Student: The target is a DUF2922 domain-containing protein from Clostridium: MIERTARMAFKDVAGKKTNLTIKDVKQDVLDADISALMNSVITNKLLQTESGDLIEMLEAHVITKETKKVDL

The starting antibody Fv, numbered sequentially along its heavy (HC) and light (LC) chains, is: VH: EVQLVQSGAEVKKPGASVKVSCKASGYDILFHDHHWVRQAPGQGLEWIGYIFPIFEITTYRRKFQGRVTMTADTSTSTVYMELSSLRSEDTAVYYCARIPLILLFGLNRAYWGQGTLVTVSS VL: DVQVTQSPSSLSASVGDRVTITCRSSQSVKEINGNYLLSWYLHKPGKAPQLLIYEASKRASGVPDRFSGSGSGTDFTLTISSLQPEDFATYYCQQDDDGPLTFGQGTKVEIK

The predicted pose of the binder on its target:
């Protein structure tokens, strides 16, 4: 079983880092898809912290986990 | 202004299929999860599943797995839910919604379509 | 699957009454950043559901302050401090189980 998780890091108005994590992303997700989503999150203020708005994209990762059942 | 406008009421026979549309305005459907919820007469709200277009994520309640298909057309800003092999107990008002999955988008509002009555009768 | 049970199933009340509705989940409600993923909705026949409370205790935009939510773990409460005529409706709690959503069976608040 293959699981893909997108983890996107932002900086808020107070300079603190926060993460947005989305599970079950498609196998062929593009870097452009991730950056477009992150840009929309900032531009449309879709996510906020206790300190306020997100102002900057810091980094993003797609984490792939493969789990193989072993026959015993 | 965010709006979700659904297709009109439908009358279907048992065994048929229905495809309900949900046209969104005021935002780009690519970047949001969209949920389908129904309410049968005299019953509570029942979640059916969701679609998240940018990542091609679809997740269905086990009860509906194999009978439901959710799709999105970003060029027309429309989300669809198709339910096949209809039974009389599928008679309900079907809602599309952009619910704040607070984990993903932090919005303090939910946006719902007006509902689509699907009647399944002989 | 997670099950969510509301209590009571229905109640009769008068304008001005304090109303309390409880929601119990069969599993601990998921937390993200210390916030429980539990919401409360108001639903009237012929209308779309209306979000009242998100993250267990936060009022949604435009919701009057007579509505409040509280709770933790598996047990959550919606309180209407002074019932108004527009508050006679069915109320649902809703749990987000990491994607799948689960609604309680509903609590009908009727005029006495």
């Amino acid at each position: 079983m293959i699981e893909r998780t997108a983890r996107m890091a932002f900086k808020d108005v107070a300079g603190k880092k926060t993460n947005l994590t989305i599970k079950d992303v498609k196998q062929d997700v593009l870097d452009a898809d991730i950056s477009a989503l992150m840009n929309s999150v900032i531009t449309n203020k879709l996510l906020q912290t206790e300190s306020g708005d997100l102002i900057e994209m810091l980094e993003a990762h797609v984490i792939t986990k493969e789990t193989k059942k072993v026959d015993l | 202004e965010v709006q979700l406008v659904q297709s009109g009421a439908e009358v279907k026979k048992p065994g048929a299929s229905v495809k309900v549309s949900c046209k969104a305005s005021g935002y780009d459907i690519l970047f949001h999860d969209h949920h389908w919820v129904r309410q049968a007469p005299g019953q509570g709200l029942e979640w059916i599943g969701y679609i998240f277009p940018i990542f091609e994520i679809t997740t269905y309640r086990r009860k509906f797995q194999g009978r439901v298909t959710m799709t999105a057309d970003t060029s027309t800003s429309t989300v669809y839910m198709e339910l096949s092999s209809l039974r009389s107990e599928d008679t309900a008002v079907y809602y599309c919604a952009r619910i704040p999955l607070i984990l993903l988008f932090g919005l303090n509002r939910a946006y719902w379509g007006q509902g689509t009555l699907v009647t399944v009768s002989s | 699957d997670v099950q969510v049970t509301q209590s009571p199933s229905s109640l009769s009340a008068s304008v001005g009454d304090r109303v309390t509705i409880t929601c119990r989940s069969s599993q601990s409600v998921k937390e993200i950043n210390g916030n429980y993923l539990l919401s409360w909705y108001l639903h009237k026949p012929g209308k779309a559901p209306q979000l009242l409370i998100y993250e267990a205790s936060k009022r949604a935009s435009g919701v009057p302050d007579r509505f409040s939510g509280s709770g933790s773990g598996t047990d959550f409460t919606l309180t209407i401090s002074s019932l108004q005529p527009e508050d006679f409706a069915t109320y649902y709690c809703q749990q987000d189980d990491d994607g799948p959503l689960t609604f309680g069976q509903g609590t009908k608040v009727e005029i006495k």

Tutor: All structures and outcomes here are computed predictions, without experimental confirmation.

Student: How does HC I54G + LC D98W alter recognition of the target?

Tutor: Predicted recognition worsens. In the starting design, our baseline, HC I54 rests against target D33 and LC D98 forms a salt bridge with target K23. The replacements remove that side chain and that charge, and no reliable pose emerges.

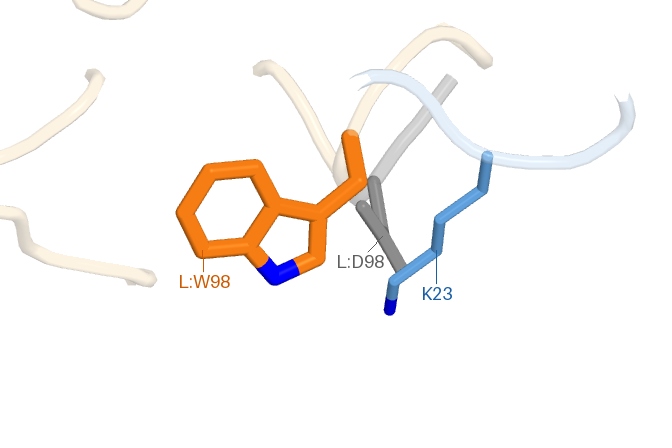
LC D98W near target K23, with the old side chain gray, the new one orange and target residues blue. In every panel, a dashed line is a polar contact in that particular model; only those that persist from model to model count as bonds in the text.

Student: Does the HC F31G + HC L103I variant hold the target more tightly?

Tutor: Seemingly not; its modelled grip loosens and its placement becomes uncertain. Glycine removes the ring lying against the target's helical A36, L37 and S40. HC L103 has no stable contact, so the lost ring is the likelier cause.

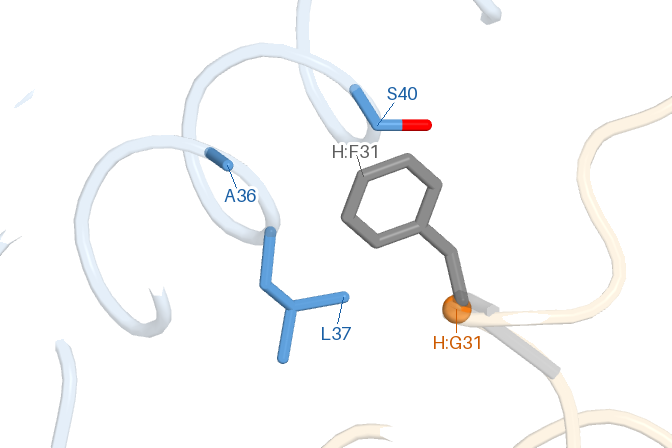
HC F31G beside target A36, L37 and S40.

Student: How would HC I54H + HC F55V change engagement?

Tutor: It weakens predicted engagement, leaving no dependable pose. HC F55 nestles among target I22, V25, V29, I34 and L37. Valine may be too small for that hydrophobic patch, though histidine beside target D33 could also contribute.

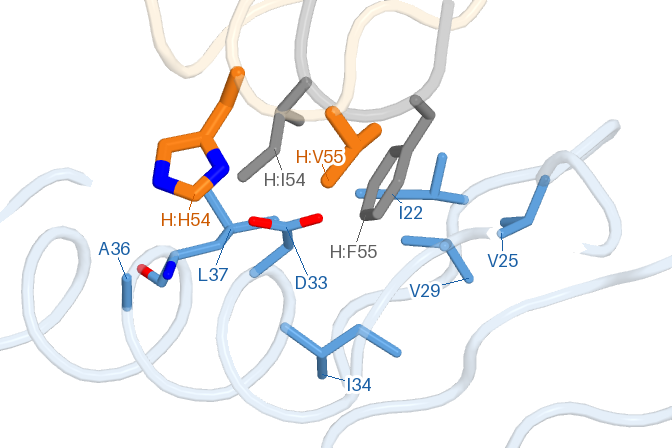
HC I54H + HC F55V near target I22, V29, D33 and L37.

Student: I wonder whether HC F55R + HC F105T makes a weaker binder.

Tutor: Yes, a weaker one is predicted, with its pose unresolved. Arginine brings charge to that hydrophobic patch, while threonine removes the CDR-H3 ring contacting target V41 and L46.

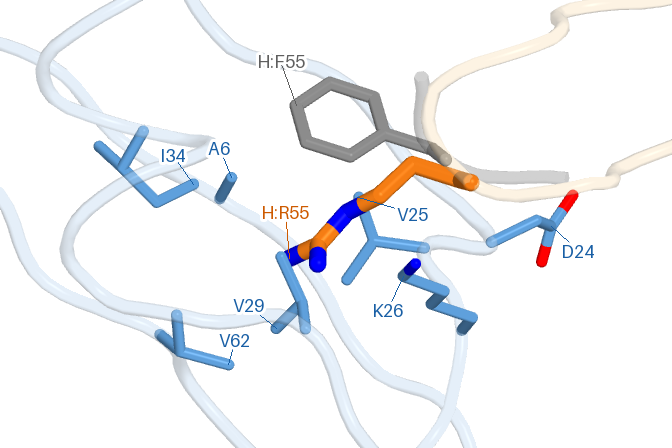
HC F55R near target V25, K26, V29 and I34.

Student: Is HC F31Q + HC E56R worse at binding than the baseline?

Tutor: Yes, it is predicted to be worse, and cannot be placed reliably. Glutamine replaces the ring on the target helix, and arginine turns the salt bridge with target K26 into a possible repulsion.

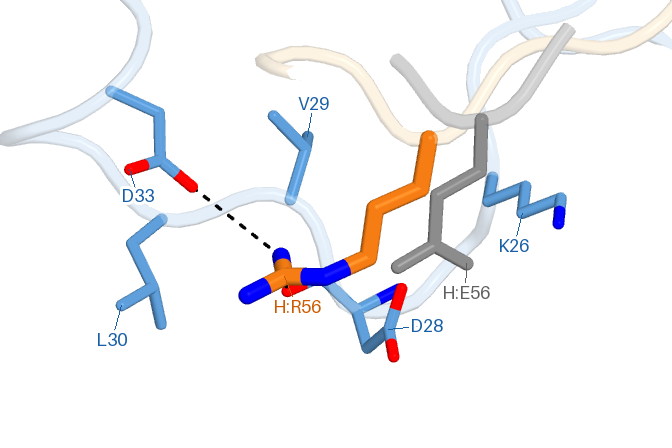
HC E56R near target K26, D28 and D33.

Student: What does HC F31R + HC L103I do to recognition?

Tutor: Computed recognition worsens, without a clear pose. Arginine presumably suits target A36 and L37 less well than phenylalanine, although no trial changes HC F31 alone.

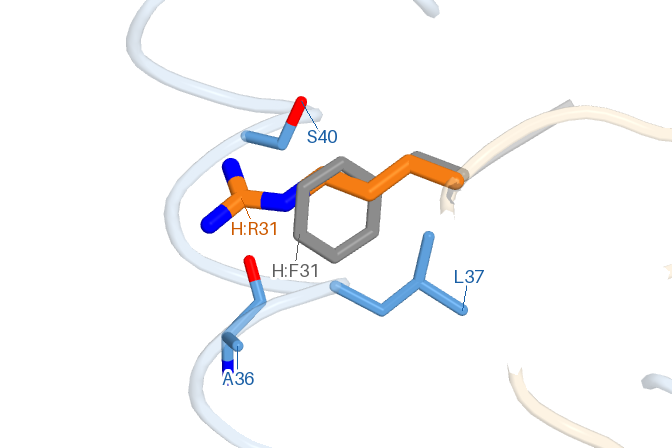
HC F31R beside target A36, L37 and S40.

Student: Does HC L103G + HC F105L tighten the hold?

Tutor: Seemingly yes, by a large predicted margin, making this the baseline. HC F105 touches target V41 and L46 and shares a backbone hydrogen bond with L47, yet neither new residue makes a lasting contact. The contacts do not explain the gain; perhaps glycine's flexibility and leucine's smaller size let CDR-H3 settle better.

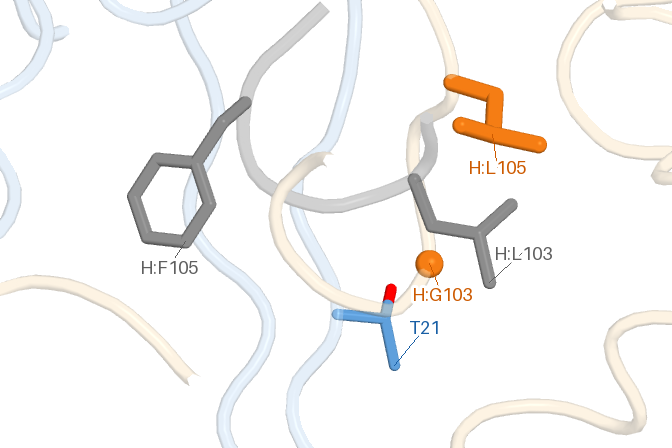
HC L103G + HC F105L with target T21.

Student: How would HC H32Y + HC F55N affect engagement?

Tutor: It greatly weakens modelled engagement, and no convincing pose remains. Tyrosine may crowd target L46, which HC H32 touches, while small, polar asparagine seems a poor substitute for a ring among hydrophobic residues.

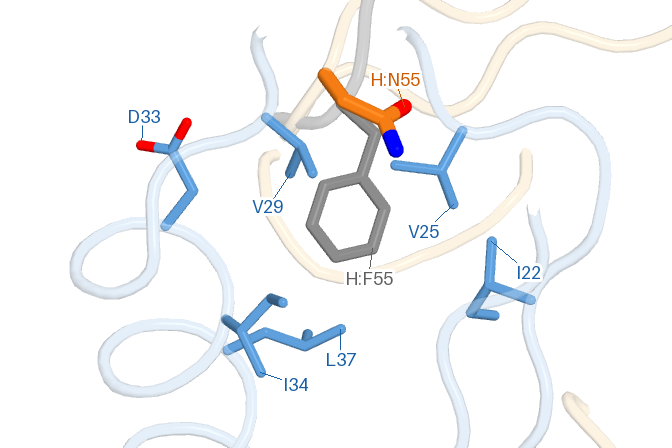
HC F55N near target I22, V29, I34 and L37.

Student: Might HC I54V + HC L107T make a weaker binder?

Tutor: Yes, far weaker in the prediction. Valine still meets target D33, but threonine loses leucine's contact with target L46. The pose shifts, and the salt bridge between HC E56 and target K26 disappears.

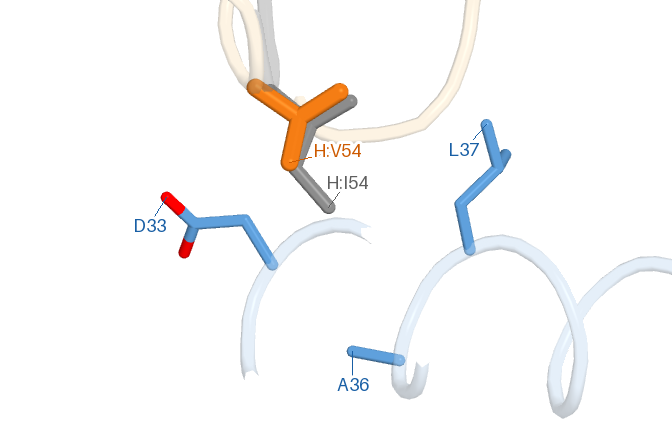
HC I54V beside target D33, A36 and L37.

Student: Does HC L104I + LC L101I bind worse than the baseline?

Tutor: No, it is predicted to bind better, and both replacements carry forward. HC position 104 exchanges packing against target L47 for a graze of Q48, while LC position 101 still has no steady contact. Elsewhere, LC D97 gains a salt bridge to target K23, so the benefit may be indirect.

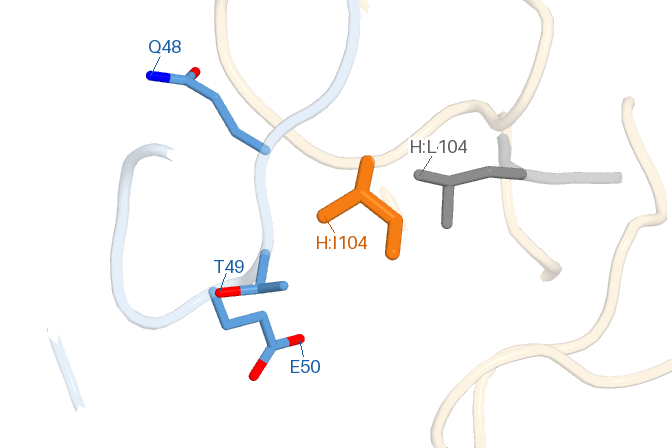
HC L104I near target Q48, T49 and E50.

Student: How does HC E56G + LC D98S alter recognition?

Tutor: Predicted recognition worsens. Serine keeps contact with target K23, adds a backbone hydrogen bond to it and reaches T21. Glycine's backbone hydrogen-bonds to target K26, but the salt bridge and packing there vanish, which may outweigh the additions.

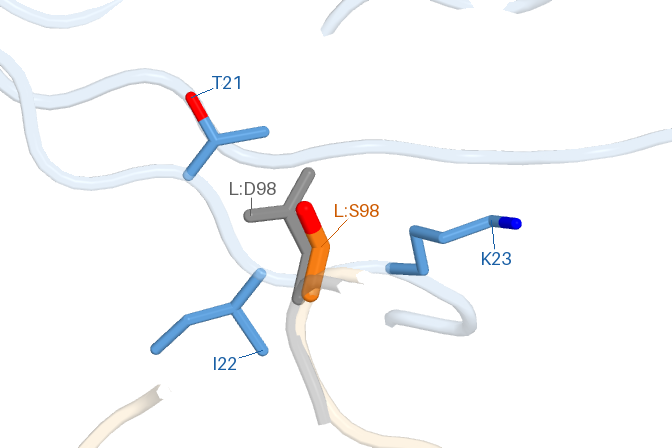
LC D98S beside target T21, I22 and K23.

Student: Does HC G106L + LC D97Y grip more tightly?

Tutor: Seemingly yes; the modelled grip tightens, and this becomes the baseline. Leucine loses glycine's faint contact with target Q48, and tyrosine only brushes target K23, giving up the salt bridge. The gain may arise around target D24, which now hydrogen-bonds with HC Y50 and lies against HC T59.

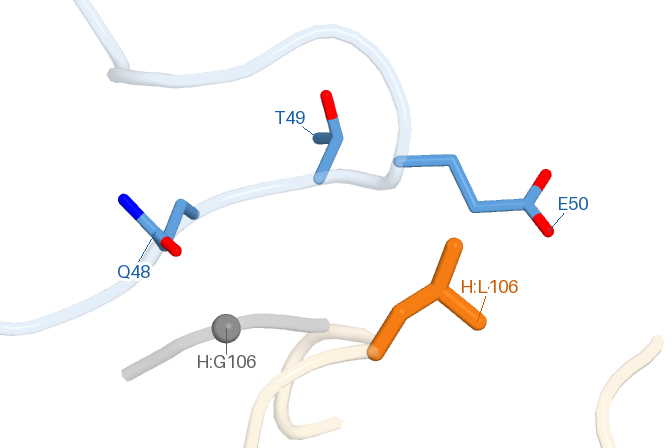
HC G106L near target Q48, T49 and E50.

Student: How would HC I54Y + HC I57Y change engagement?

Tutor: It sharply weakens predicted engagement, leaving the pose undetermined. HC I54 sits against target D33, and HC I57 against target D24 and V25. Bulky rings may not fit there.

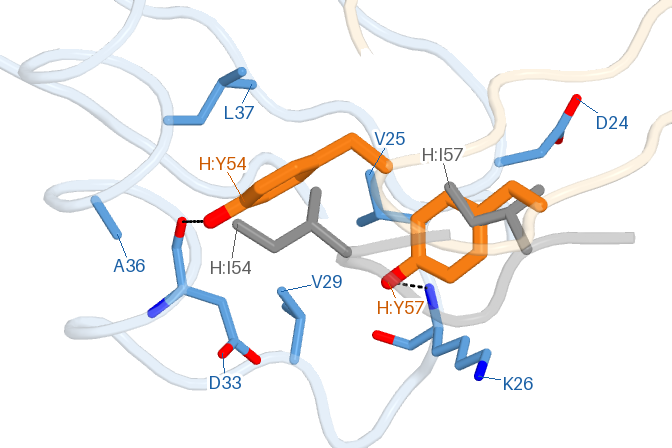
HC I54Y + HC I57Y near target D24, V25 and D33.

Student: I wonder if HC I54Q + HC L105N weakens binding.

Tutor: Yes, computed binding is far weaker. Glutamine trades packing against target D33 for a hydrogen bond to its backbone. Asparagine leaves target L47 for K16 and the backbone of K17. CDR-H3 gains other contacts too, but HC F31 loses target A36 and HC H32 loses target L46, suggesting that the additions cannot repay disturbed CDR-H1 packing.

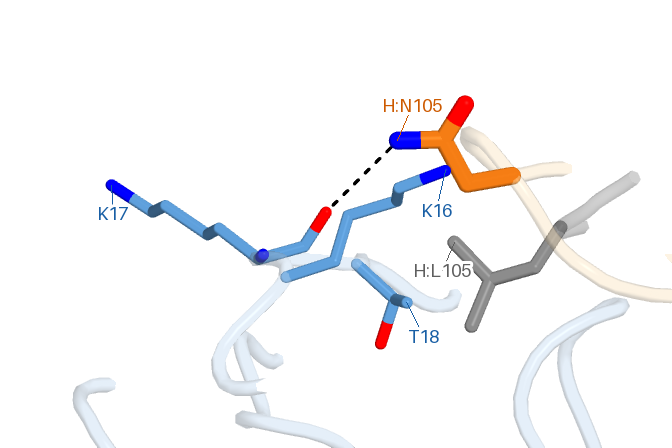
HC L105N beside target K16, K17 and T18.

Student: Is HC T59Y + LC D98N worse at binding than the baseline?

Tutor: Yes, it is predicted to be much worse. Threonine's hydrogen bond and packing with target D24 give way to a glancing tyrosine contact. Asparagine removes a negative charge near target E3, but any relief appears insufficient.

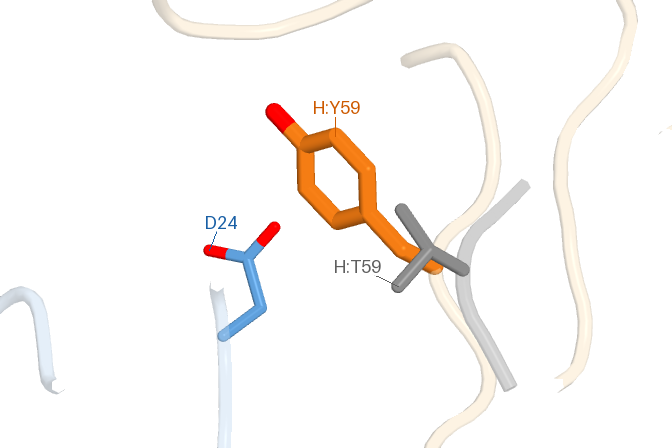
HC T59Y beside target D24.

Student: What does HC F52W + HC L107S do to recognition?

Tutor: Modelled recognition worsens greatly. Tryptophan retains the contact with target I22, and serine loses only a light touch on target Q48. These contacts do not account for so large a drop.

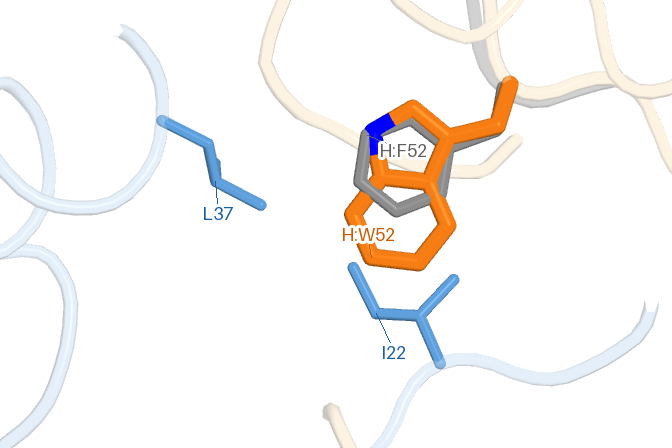
HC F52W near target I22 and L37.

Student: Does HC F55Y + HC I57F hold on more tightly?

Tutor: Seemingly not; its predicted grip loosens drastically, with no trustworthy pose. Tyrosine may bury a hydroxyl among target I22, V29, I34 and L37, while phenylalanine may crowd target D24 and V25.

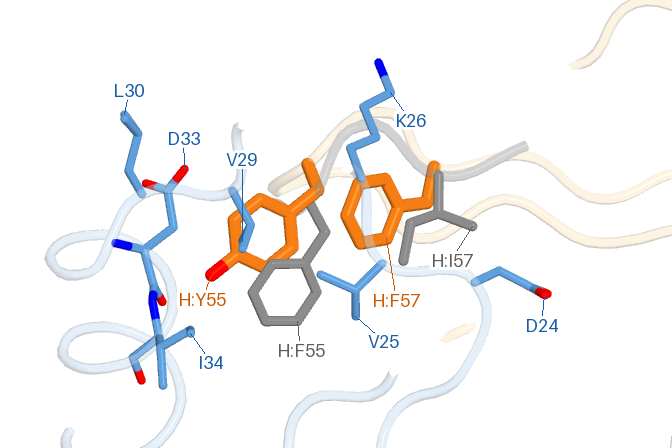
HC F55Y + HC I57F near target D24, V25, V29 and I34.

Student: How would HC F55G + LC D98Q affect engagement?

Tutor: It greatly weakens expected engagement, and the placement is uncertain. Glutamine removes the like charge near target E3, but glycine strips away the ring covering the hydrophobic patch, plausibly the larger effect.

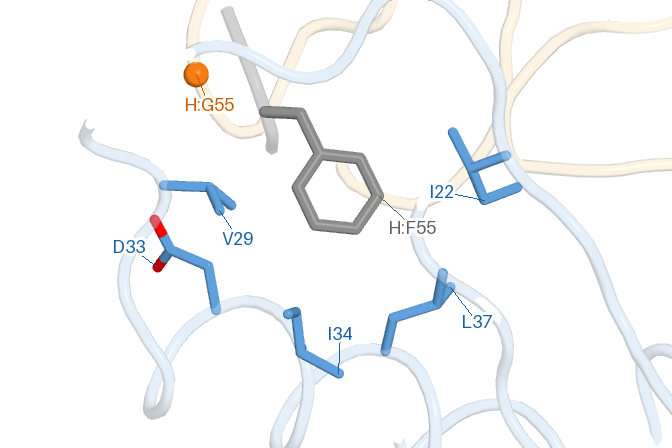
HC F55G near target I22, V29, D33, I34 and L37.

Student: Which design ranks best overall?

Tutor: The one carrying HC L103G + HC L104I + HC F105L + HC G106L + LC D97Y + LC L101I. It has a confidently modelled interface and is predicted to bind far better than the start: VH: EVQLVQSGAEVKKPGASVKVSCKASGYDILFHDHHWVRQAPGQGLEWIGYIFPIFEITTYRRKFQGRVTMTADTSTSTVYMELSSLRSEDTAVYYCARIPLIGILLLNRAYWGQGTLVTVSS VL: DVQVTQSPSSLSASVGDRVTITCRSSQSVKEINGNYLLSWYLHKPGKAPQLLIYEASKRASGVPDRFSGSGSGTDFTLTISSLQPEDFATYYCQQDYDGPITFGQGTKVEIK

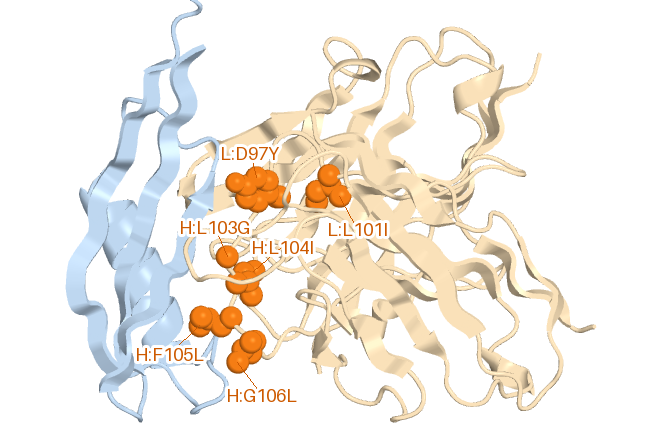
The whole complex, with the target pale blue, the binder pale orange and side chains differing from the start as orange spheres.

Student: What does this target want from a binder?

Tutor: The predictions favor hydrophobic packing from CDR-H1 and CDR-H2: HC F55 among target I22, V29, I34 and L37, HC F31 against the target helix, and HC F52 on target I22. Isoleucines at HC 54 and 57 flank that core, and HC H32 meets target L46. Around it, they favor polar partners for the target's charged loop: acidic HC E56 for K26, and the hydrogen-bonding HC Y50 and HC T59 for D24.

Every improvement includes a replacement within HC 103 to 106, where glycine followed by aliphatic residues is favored, perhaps for loop shape. Since replacements come in pairs, individual roles remain inferences. The predictions argue against replacing HC F31 or HC F55, putting rings at HC 54, 57 or 59, removing the charge at HC 56, or making HC L107 small and polar.